Nanobody mutations against ribosomal RNA small subunit methyltransferase D

The target is ribosomal RNA small subunit methyltransferase D from Buchnera aphidicola. The site lies near the C-terminal end of the sequence shown, where strands border a largely hydrophobic loop.

Target sequence: MEMILKKNIIIRITGGKLNTQKIYTQRNLYMRPTTSIIREVLFNWLKNYIQQSYCLDCFSGSGILSFESVSRGASCVVSLDIKKKNVINIKNNISRLLINNIQFFHTNTLKWLKKSHQLFDIIFIDPPFYLNLVNITIDLIQKNNLLKNNSLVYIEYNIKKEVLSIPLNWTLYKIKKKKDKVFVLYKIFLKL

Starting nanobody: QVQLVETGGGLVQAGGSLRLSCVASGGTIEDLSVGWFRQAPGKERDFVAGITGGVNILYYQDSVKGRFTISRDNAKNTVYLQMNSLKPEDTAVYYCKASKNYQPYEDDEDAVWGRGTLVTVSS

Backbone model:
């Protein structure tokens, strides 16, 4: 068996204390990291919220959103991924960058969300589009009380693959469309 | 400029189904948010379901979630409300609203309203 088609990819952190530092990961058919342009937009949207925040990265992939969050001052990031290879890559980059505030779990995100009692300030939802997981993830986050009043939820989806169904207490805060991909940020209102 | 006409109302027995149509003319509906609202006699107008312009994000009032489905057909310039498992409590005049506001349940003084279609659900 030949190794000639396996490629590593390099992803740069775009801001914060780890700005310009590199994340190394392996290319595969199902992992498409959020582009640097979109990450700059997202973290500009989060500029006034990210400091000292507790974040959840539901479908971590390369981990780039978790690393961007730590770089920009998040207090803690919980990172979830079902693929062992992704978790190993995240571990290696954490060690190389001397990061100590990402908690990562090799787990099925949907099972993890059913058991969690932790509250988050910011949640990232960016699953592989072919798995149709966005609406189920939204429902579990809402149902299992993982949100604070004024928490933010980021969702990335493909308009040709999914139609979102959003709870009425989630208020649209920011939106960007680029071809078939939509990037939304919701602010959460909880009735007290 | 845009004008809306609701159709599909009528009398149906509890447990039955109806499909409402909100047909737009004088402009396109694709980039407009559309909300369905209902008003029972002696009550205020309540939001039922909505779809955002351009990105097809759906919203449902809790009392209809799982029973009602909103959809858009841009080729027919029409938004549909499929109402299943109807209950007598669903009896009302149903109105569609179109606006540029991304959140279809919010008030918008520039919104356009249809004239309504009556839905009656008998026991």
């Amino acid at each position: 068996m030949e190794m000639i088609l396996k490629k590593n990819i390099i992803i740069r952190i775009t801001g914060g204390k780890l700005n310009t530092q590199k994340i190394y990961t392996q290319r595969n058919l199902y992992m498409r990291p959020t582009t640097s342009i979109i990450r700059e937009v997202l973290f500009n949207w989060l500029k006034n919220y990210i400091q000292q925040s507790y974040c959840l990265d539901c479908f971590s992939g390369s981990g780039i959103l978790s690393f961007e969050s730590v770089s920009r001052g998040a207090s803690c990031v919980v990172s979830l991924d079902i693929k062992k290879k992704n978790v190993i890559n995240i571990k290696n980059n954490i060690s190389r960058l001397l990061i100590n505030n990402i908690q990562f779990f090799h787990t099925n995100t949907l099972k993890w969300l059913k058991k969690s009692h932790q509250l988050f300030d910011i949640i990232f939802i960016d699953p592989p589009f072919y798995l149709n997981l966005v609406n189920i993830t939204i429902d579990l986050i809402q149902k299992n009380n993982l949100l604070k009043n004024n928490s933010l939820v980021y969702i990335e989806y493909n308009i040709k693959k999914e139609v979102l169904s959003i709870p009425l207490n989630w208020t649209l805060y920011k939106i960007k469309k680029k071809k078939d991909k939509v990037f939304v940020l919701y602010k959460i209102f909880l009735k007290l | 400029q845009v004008q809306l006409v609701e159709t599909g109302g009528g009398l149906v027995q509890a447990g039955g189904s109806l499909r409402l149509s909100c047909v737009a003319s004088g402009g396109t509906i694709e980039d407009l948010s559309v909300g369905w609202f209902r008003q029972a006699p002696g009550k205020e107008r309540d939001f039922v379901a909505g779809i955002t312009g351009g990105v097809n994000i759906l919203y449902y009032q809790d009392s209809v979630k799982g029973r009602f489905t909103i959809s858009r057909d841009n080729a027919k310039n029409t938004v549909y409300l499929q109402m299943n498992s109807l209950k007598p409590e669903d009896t009302a005049v149903y109105y569609c609203k179109a606006s540029k506001n991304y959140q279809p349940y919010e008030d918008d003084e520039d919104a356009v309203w249809g004239r309504g279609t009556l839905v009656t659900v008998s026991s």

Residues are numbered sequentially along each chain, without an antibody numbering scheme. The complexes are computer models, so every binding outcome is a prediction rather than a measurement.

At the start, the binder's CDR2 runs alongside the target's V163 to I166, its CDR3 meets the target's L172 and I175, and its framework residue F47 rests against the target's L168. All mutations are in the binder, and each candidate is made from the running best and compared with it.

1. Q103M, in CDR3, ranks worse. Glutamine lies against the target's L172 and hydrogen-bonds to its backbone. Methionine keeps the nonpolar contact but has no amide to make the bond, which probably accounts for the drop.

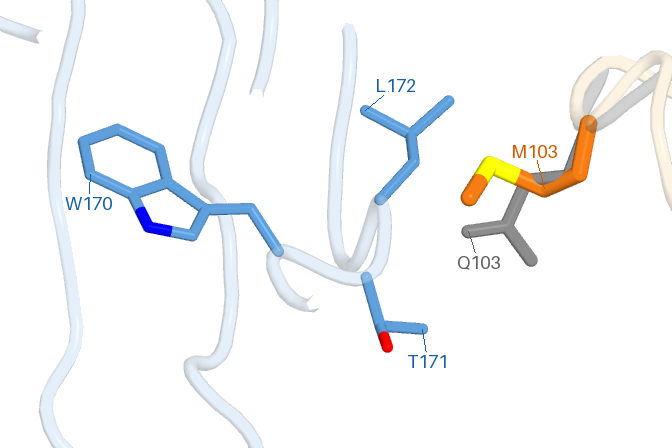
Q103M beside the target's W170, T171 and L172, with the old side chain gray, the new one orange and target residues blue. Only one of the repeated predictions is pictured each time, with dashes for its possible hydrogen bonds; only those that persist from model to model count as bonds in the text.

2. L32Y in CDR1, together with Q103I, is a far poorer predicted binder. L32 has no stable contact with the target, while isoleucine cannot reproduce Q103's side-chain hydrogen bond. The candidate cannot be placed reliably on the target, and neither mutation can be singled out.

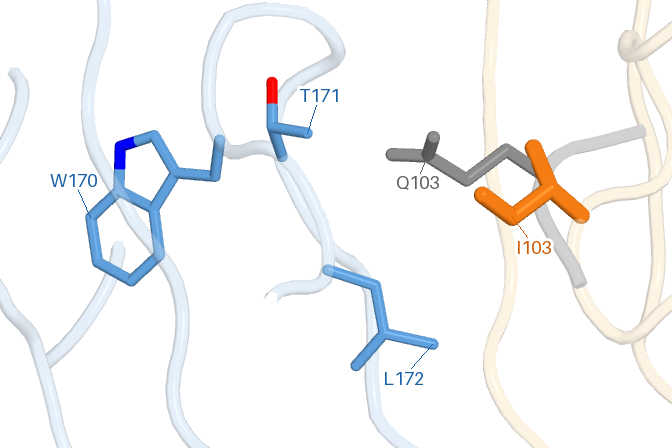
Q103I near the target's W170, T171 and L172.

3. V55I, in CDR2, leaves the ranking about the same and is set aside. Valine sits against the target's I175 and V182, and its backbone hydrogen-bonds to the target's Y157. The longer isoleucine only grazes these residues and their neighbours, a loosening that the ranking does not reflect.

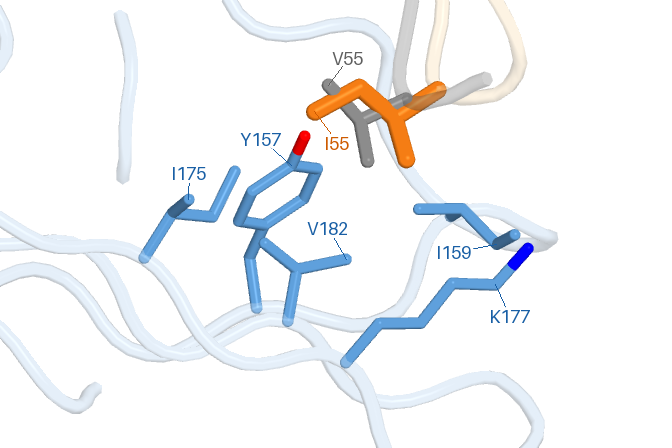
V55I among the target's Y157, I159, I175, K177 and V182.

4. L58T in CDR2 and K100L in CDR3 underperform badly in silico. L58 covers the target's V163 and pairs backbone to backbone with L164 and I166, whereas K100 makes no lasting contact. Small, polar threonine may suit that greasy surface poorly, but the pose is uncertain and either mutation could be responsible.

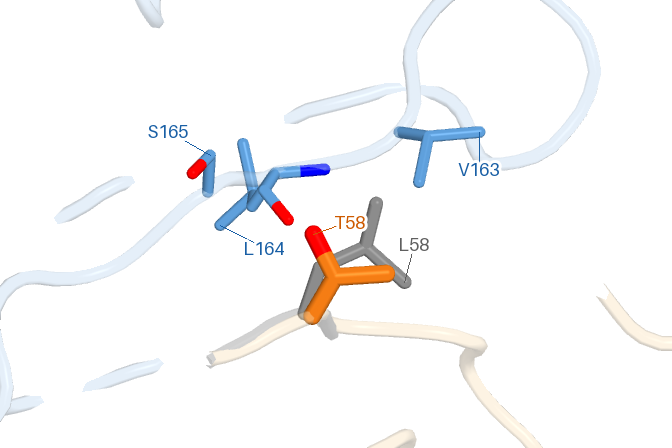
L58T, overlaid on the earlier design's pose, beside the target's V163, L164 and S165.

5. G54E in CDR2, combined with Y105E in CDR3, is predicted to weaken binding. The backbone of G54 hydrogen-bonds to the target's K177, but glutamate only brushes K177 and I159, forming no salt bridge. E105 still meets the target's L168, though with a charged group in place of an aromatic ring. Both changes could contribute.

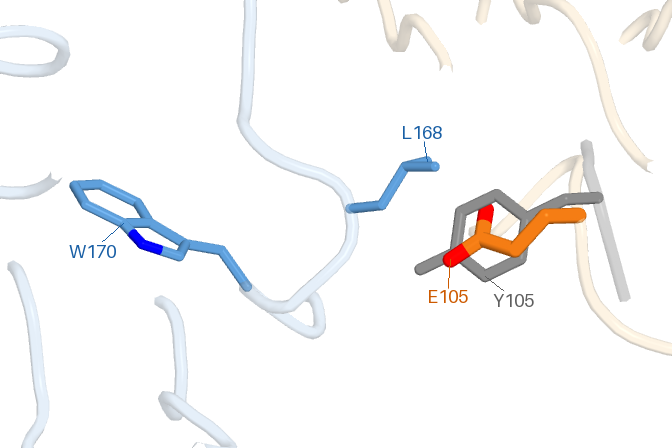
Y105E next to the target's L168 and W170.

6. L58I ranks better and becomes the running best. Isoleucine preserves the contact with the target's V163 and the backbone bonds to L164 and I166, and the binder's N56 gains a backbone bond to L164. Side chains branched at the beta carbon favor an extended backbone, so this one may steady the pairing while staying hydrophobic.

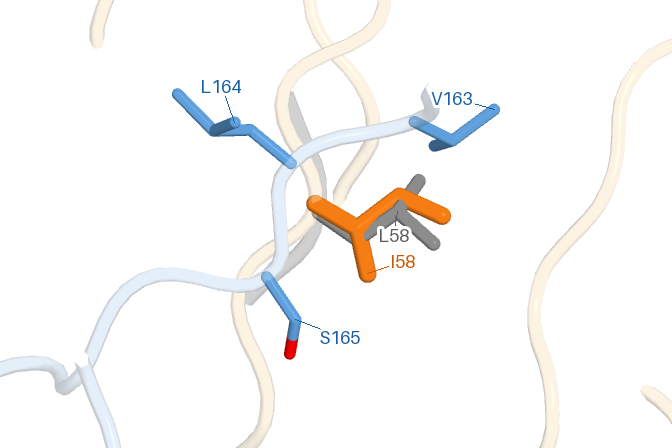
L58I alongside the target's V163, L164 and S165.

7. With Q103Y, the design ranks far worse. Tyrosine still hydrogen-bonds to the backbone of the target's L172 but no longer nestles against that residue. Elsewhere, the binder's G54, V55 and Y59 lose contacts with the target's K177, V182 and Y186, respectively. The bulky ring may shift the whole binder, suggesting that this position needs a close fit as well as a hydrogen bond.

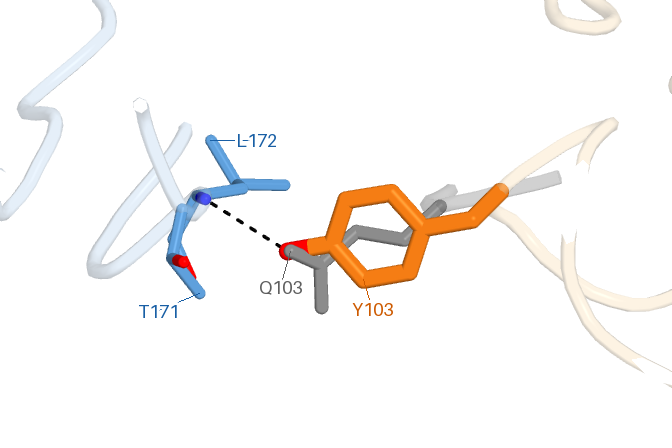
Q103Y by the target's T171 and L172.

8. G54D with V55I outperforms the running best in silico, and both are carried forward. Aspartate replaces glycine's backbone bond to the target's K177 with a salt bridge. I55 retains the contacts with the target's Y157 and I175, though not V182 in this model, and the binder's I57 now touches Y157. Since V55I alone was neutral earlier, the salt bridge is the likelier source of the gain, but G54D is not tested alone.

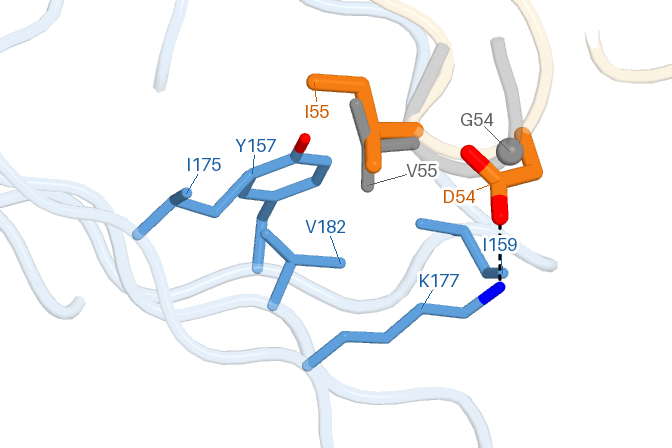
G54D and V55I facing the target's Y157, I159, I175, K177 and V182.

9. Y105E, this time by itself, gives a poorer predicted binder. Both tyrosine and glutamate contact the target's L168, so no partner is lost. The likely problem is chemical: a leucine offers a carboxylate nothing to make up for the water it sheds.

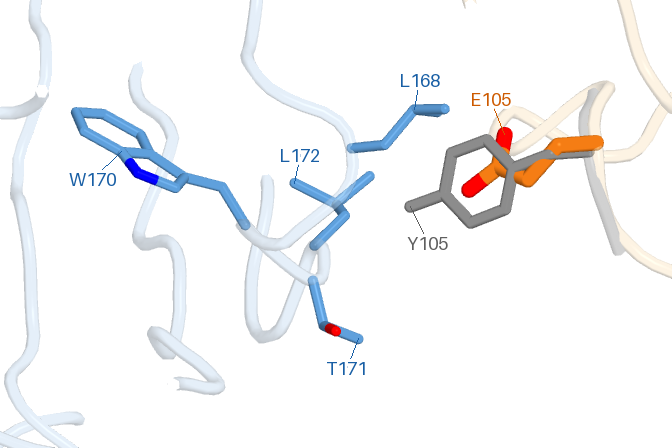
Y105E near the target's L168, W170, T171 and L172.

10. N56K in CDR2 and Y105F are together predicted to strengthen binding, and both join the running best. Lysine gives up asparagine's hydrogen bond to the backbone of the target's I159 and instead lies against that residue, probably through its long hydrocarbon stem. The V163 contact and L164 backbone bond persist, although the binder's I57 leaves the target's Y157. Phenylalanine keeps a ring against the target's L168 without tyrosine's hydroxyl. Either mutation could supply the benefit.

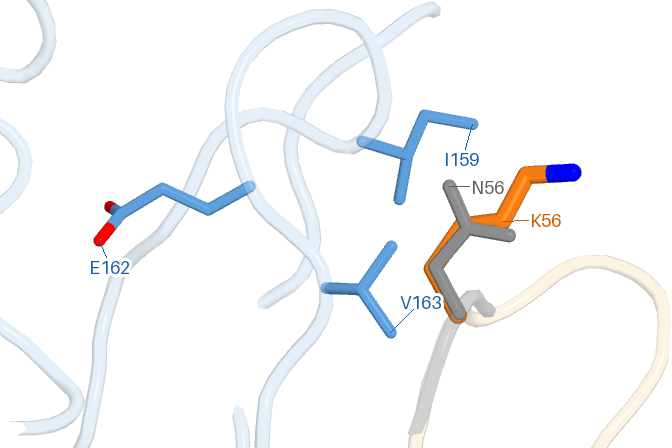
N56K beside the target's I159, E162 and V163.

11. I57G, in CDR2, ranks far worse. Isoleucine rests against the target's I166, and without it the model finds no dependable binding position. Glycine presumably both removes that hydrophobic contact and loosens the segment that pairs with the target's backbone.

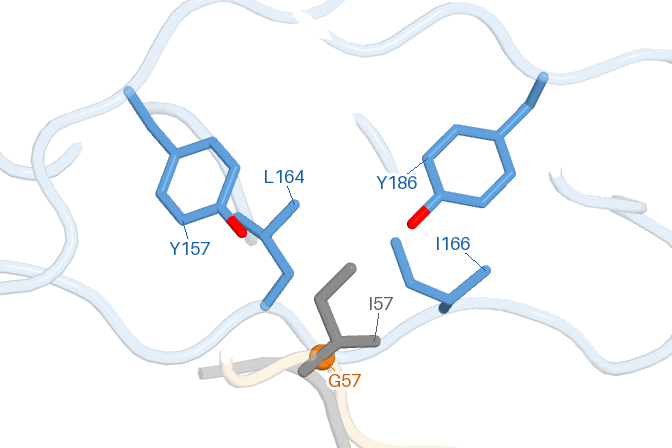
I57G among the target's Y157, L164, I166 and Y186.

12. Y59L, also in CDR2, is predicted to weaken binding greatly. In the running best, tyrosine spans the target's I166 and L168 and hydrogen-bonds to Y186. Leucine reaches only L168, and the salt bridge from the binder's framework K65 to the target's D139 also disappears. Hydrophobicity alone appears insufficient here.

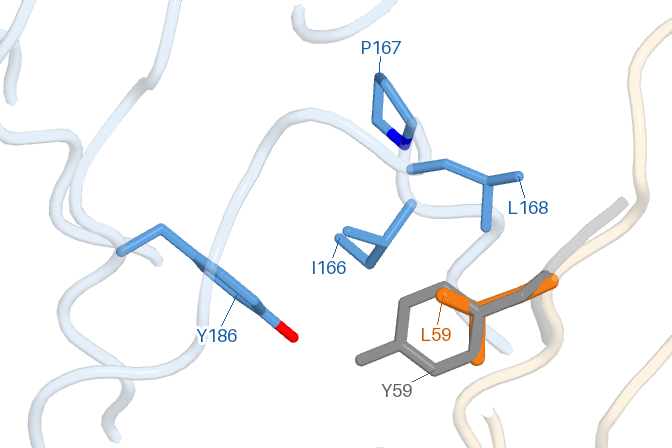
Y59L next to the target's I166, P167, L168 and Y186.

13. I55L, paired with Y102W in CDR3, underperforms by a wide margin in silico. In the running best, I55 touches the target's K177 and Y102 hydrogen-bonds to it. The replacements lose both interactions while keeping their hydrophobic partners. The binder's I57 gains contact with the target's L164, but Y59 loses its bond to Y186 and Q103 leaves T171. The new shapes may unsettle the interface, though their effects cannot be separated.

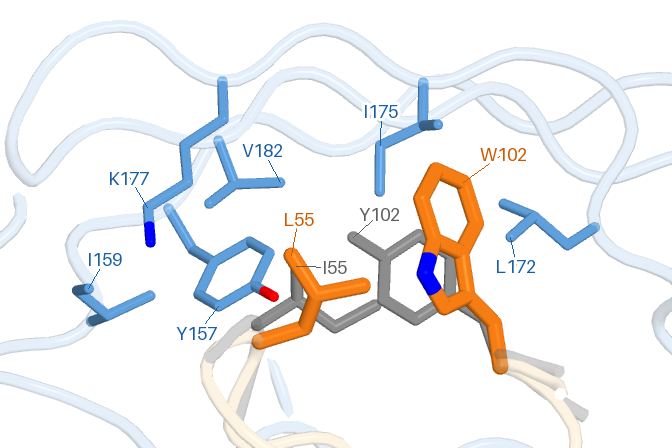
I55L and Y102W around the target's Y157, I159, L172, I175, K177 and V182.

14. I55V and K56N, which restore starting residues, rank worse. Valine falls short of the target's K177, and asparagine trades the nonpolar contact with I159 for its former hydrogen bond. The binder's D54 and I57 pick up contacts with the target's K177 and L164, but the Y102 bond to K177 and the K65 salt bridge to D139 vanish. This supports I55 and K56 as a pair.

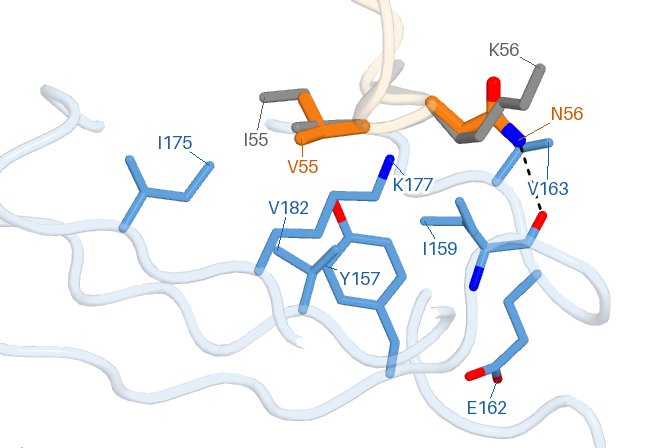
I55V and K56N near the target's Y157, I159, E162, V163, I175, K177 and V182.

15. I58V with Y59H ranks about level with the running best and is not adopted. Valine, also beta-branched, keeps the backbone pairing and the contact with the target's V163, and adds S165. Histidine still spans the target's I166 and L168 but makes no bond to Y186. That suggests the flat ring matters more than the bond, unless valine is compensating.

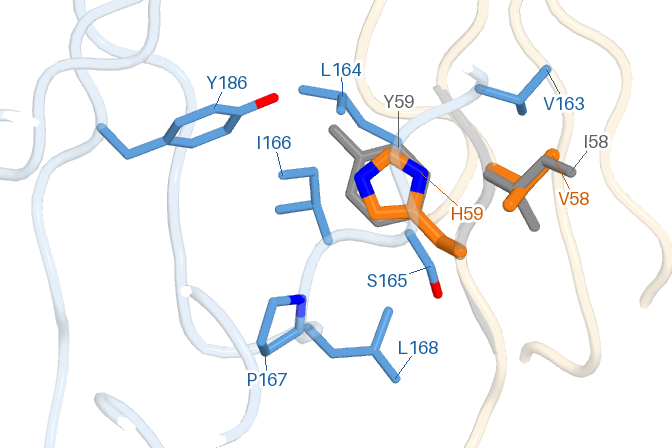
I58V and Y59H along the target's V163 to L168 and Y186.

The best design overall is candidate 10, carrying G54D, V55I, N56K, L58I and Y105F. It ranks far better than the start, and its interface is predicted with confidence.

Final nanobody: QVQLVETGGGLVQAGGSLRLSCVASGGTIEDLSVGWFRQAPGKERDFVAGITGDIKIIYYQDSVKGRFTISRDNAKNTVYLQMNSLKPEDTAVYYCKASKNYQPFEDDEDAVWGRGTLVTVSS

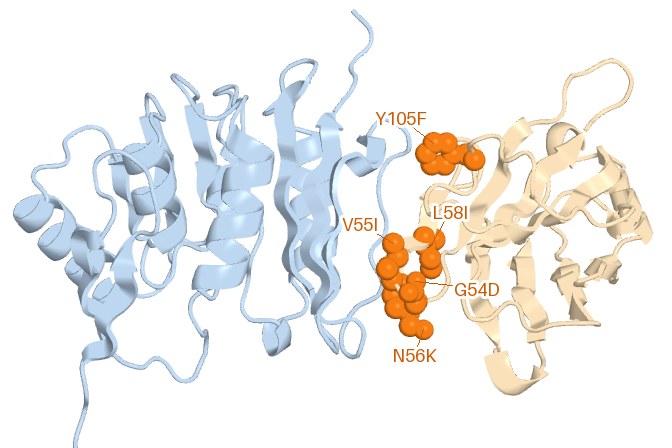
The final complex, with the target pale blue, the binder pale orange and side chains that differ from the start as orange spheres.

The predictions favor a binder whose CDR2 pairs with the backbone of the target's L164 and I166, with isoleucine at 57, a hydrophobic beta-branched residue at 58 and a flat ring at 59. Aspartate at 54 suits the target's K177, alongside isoleucine at 55 and lysine at 56 covering the nearby hydrophobic surface. In CDR3, the models favor keeping tyrosine at 102, glutamine at 103 for its fit and bond to the target's L172, and an aromatic ring at 105. That ring shares the target's L168 with the binder's F47, Y59 and Q61, while framework K65 pairs with the target's D139.

The clearest changes to avoid are glycine at 57, leucine at 59, methionine or tyrosine at 103, and glutamate at 105, each of which lowers predicted binding on its own.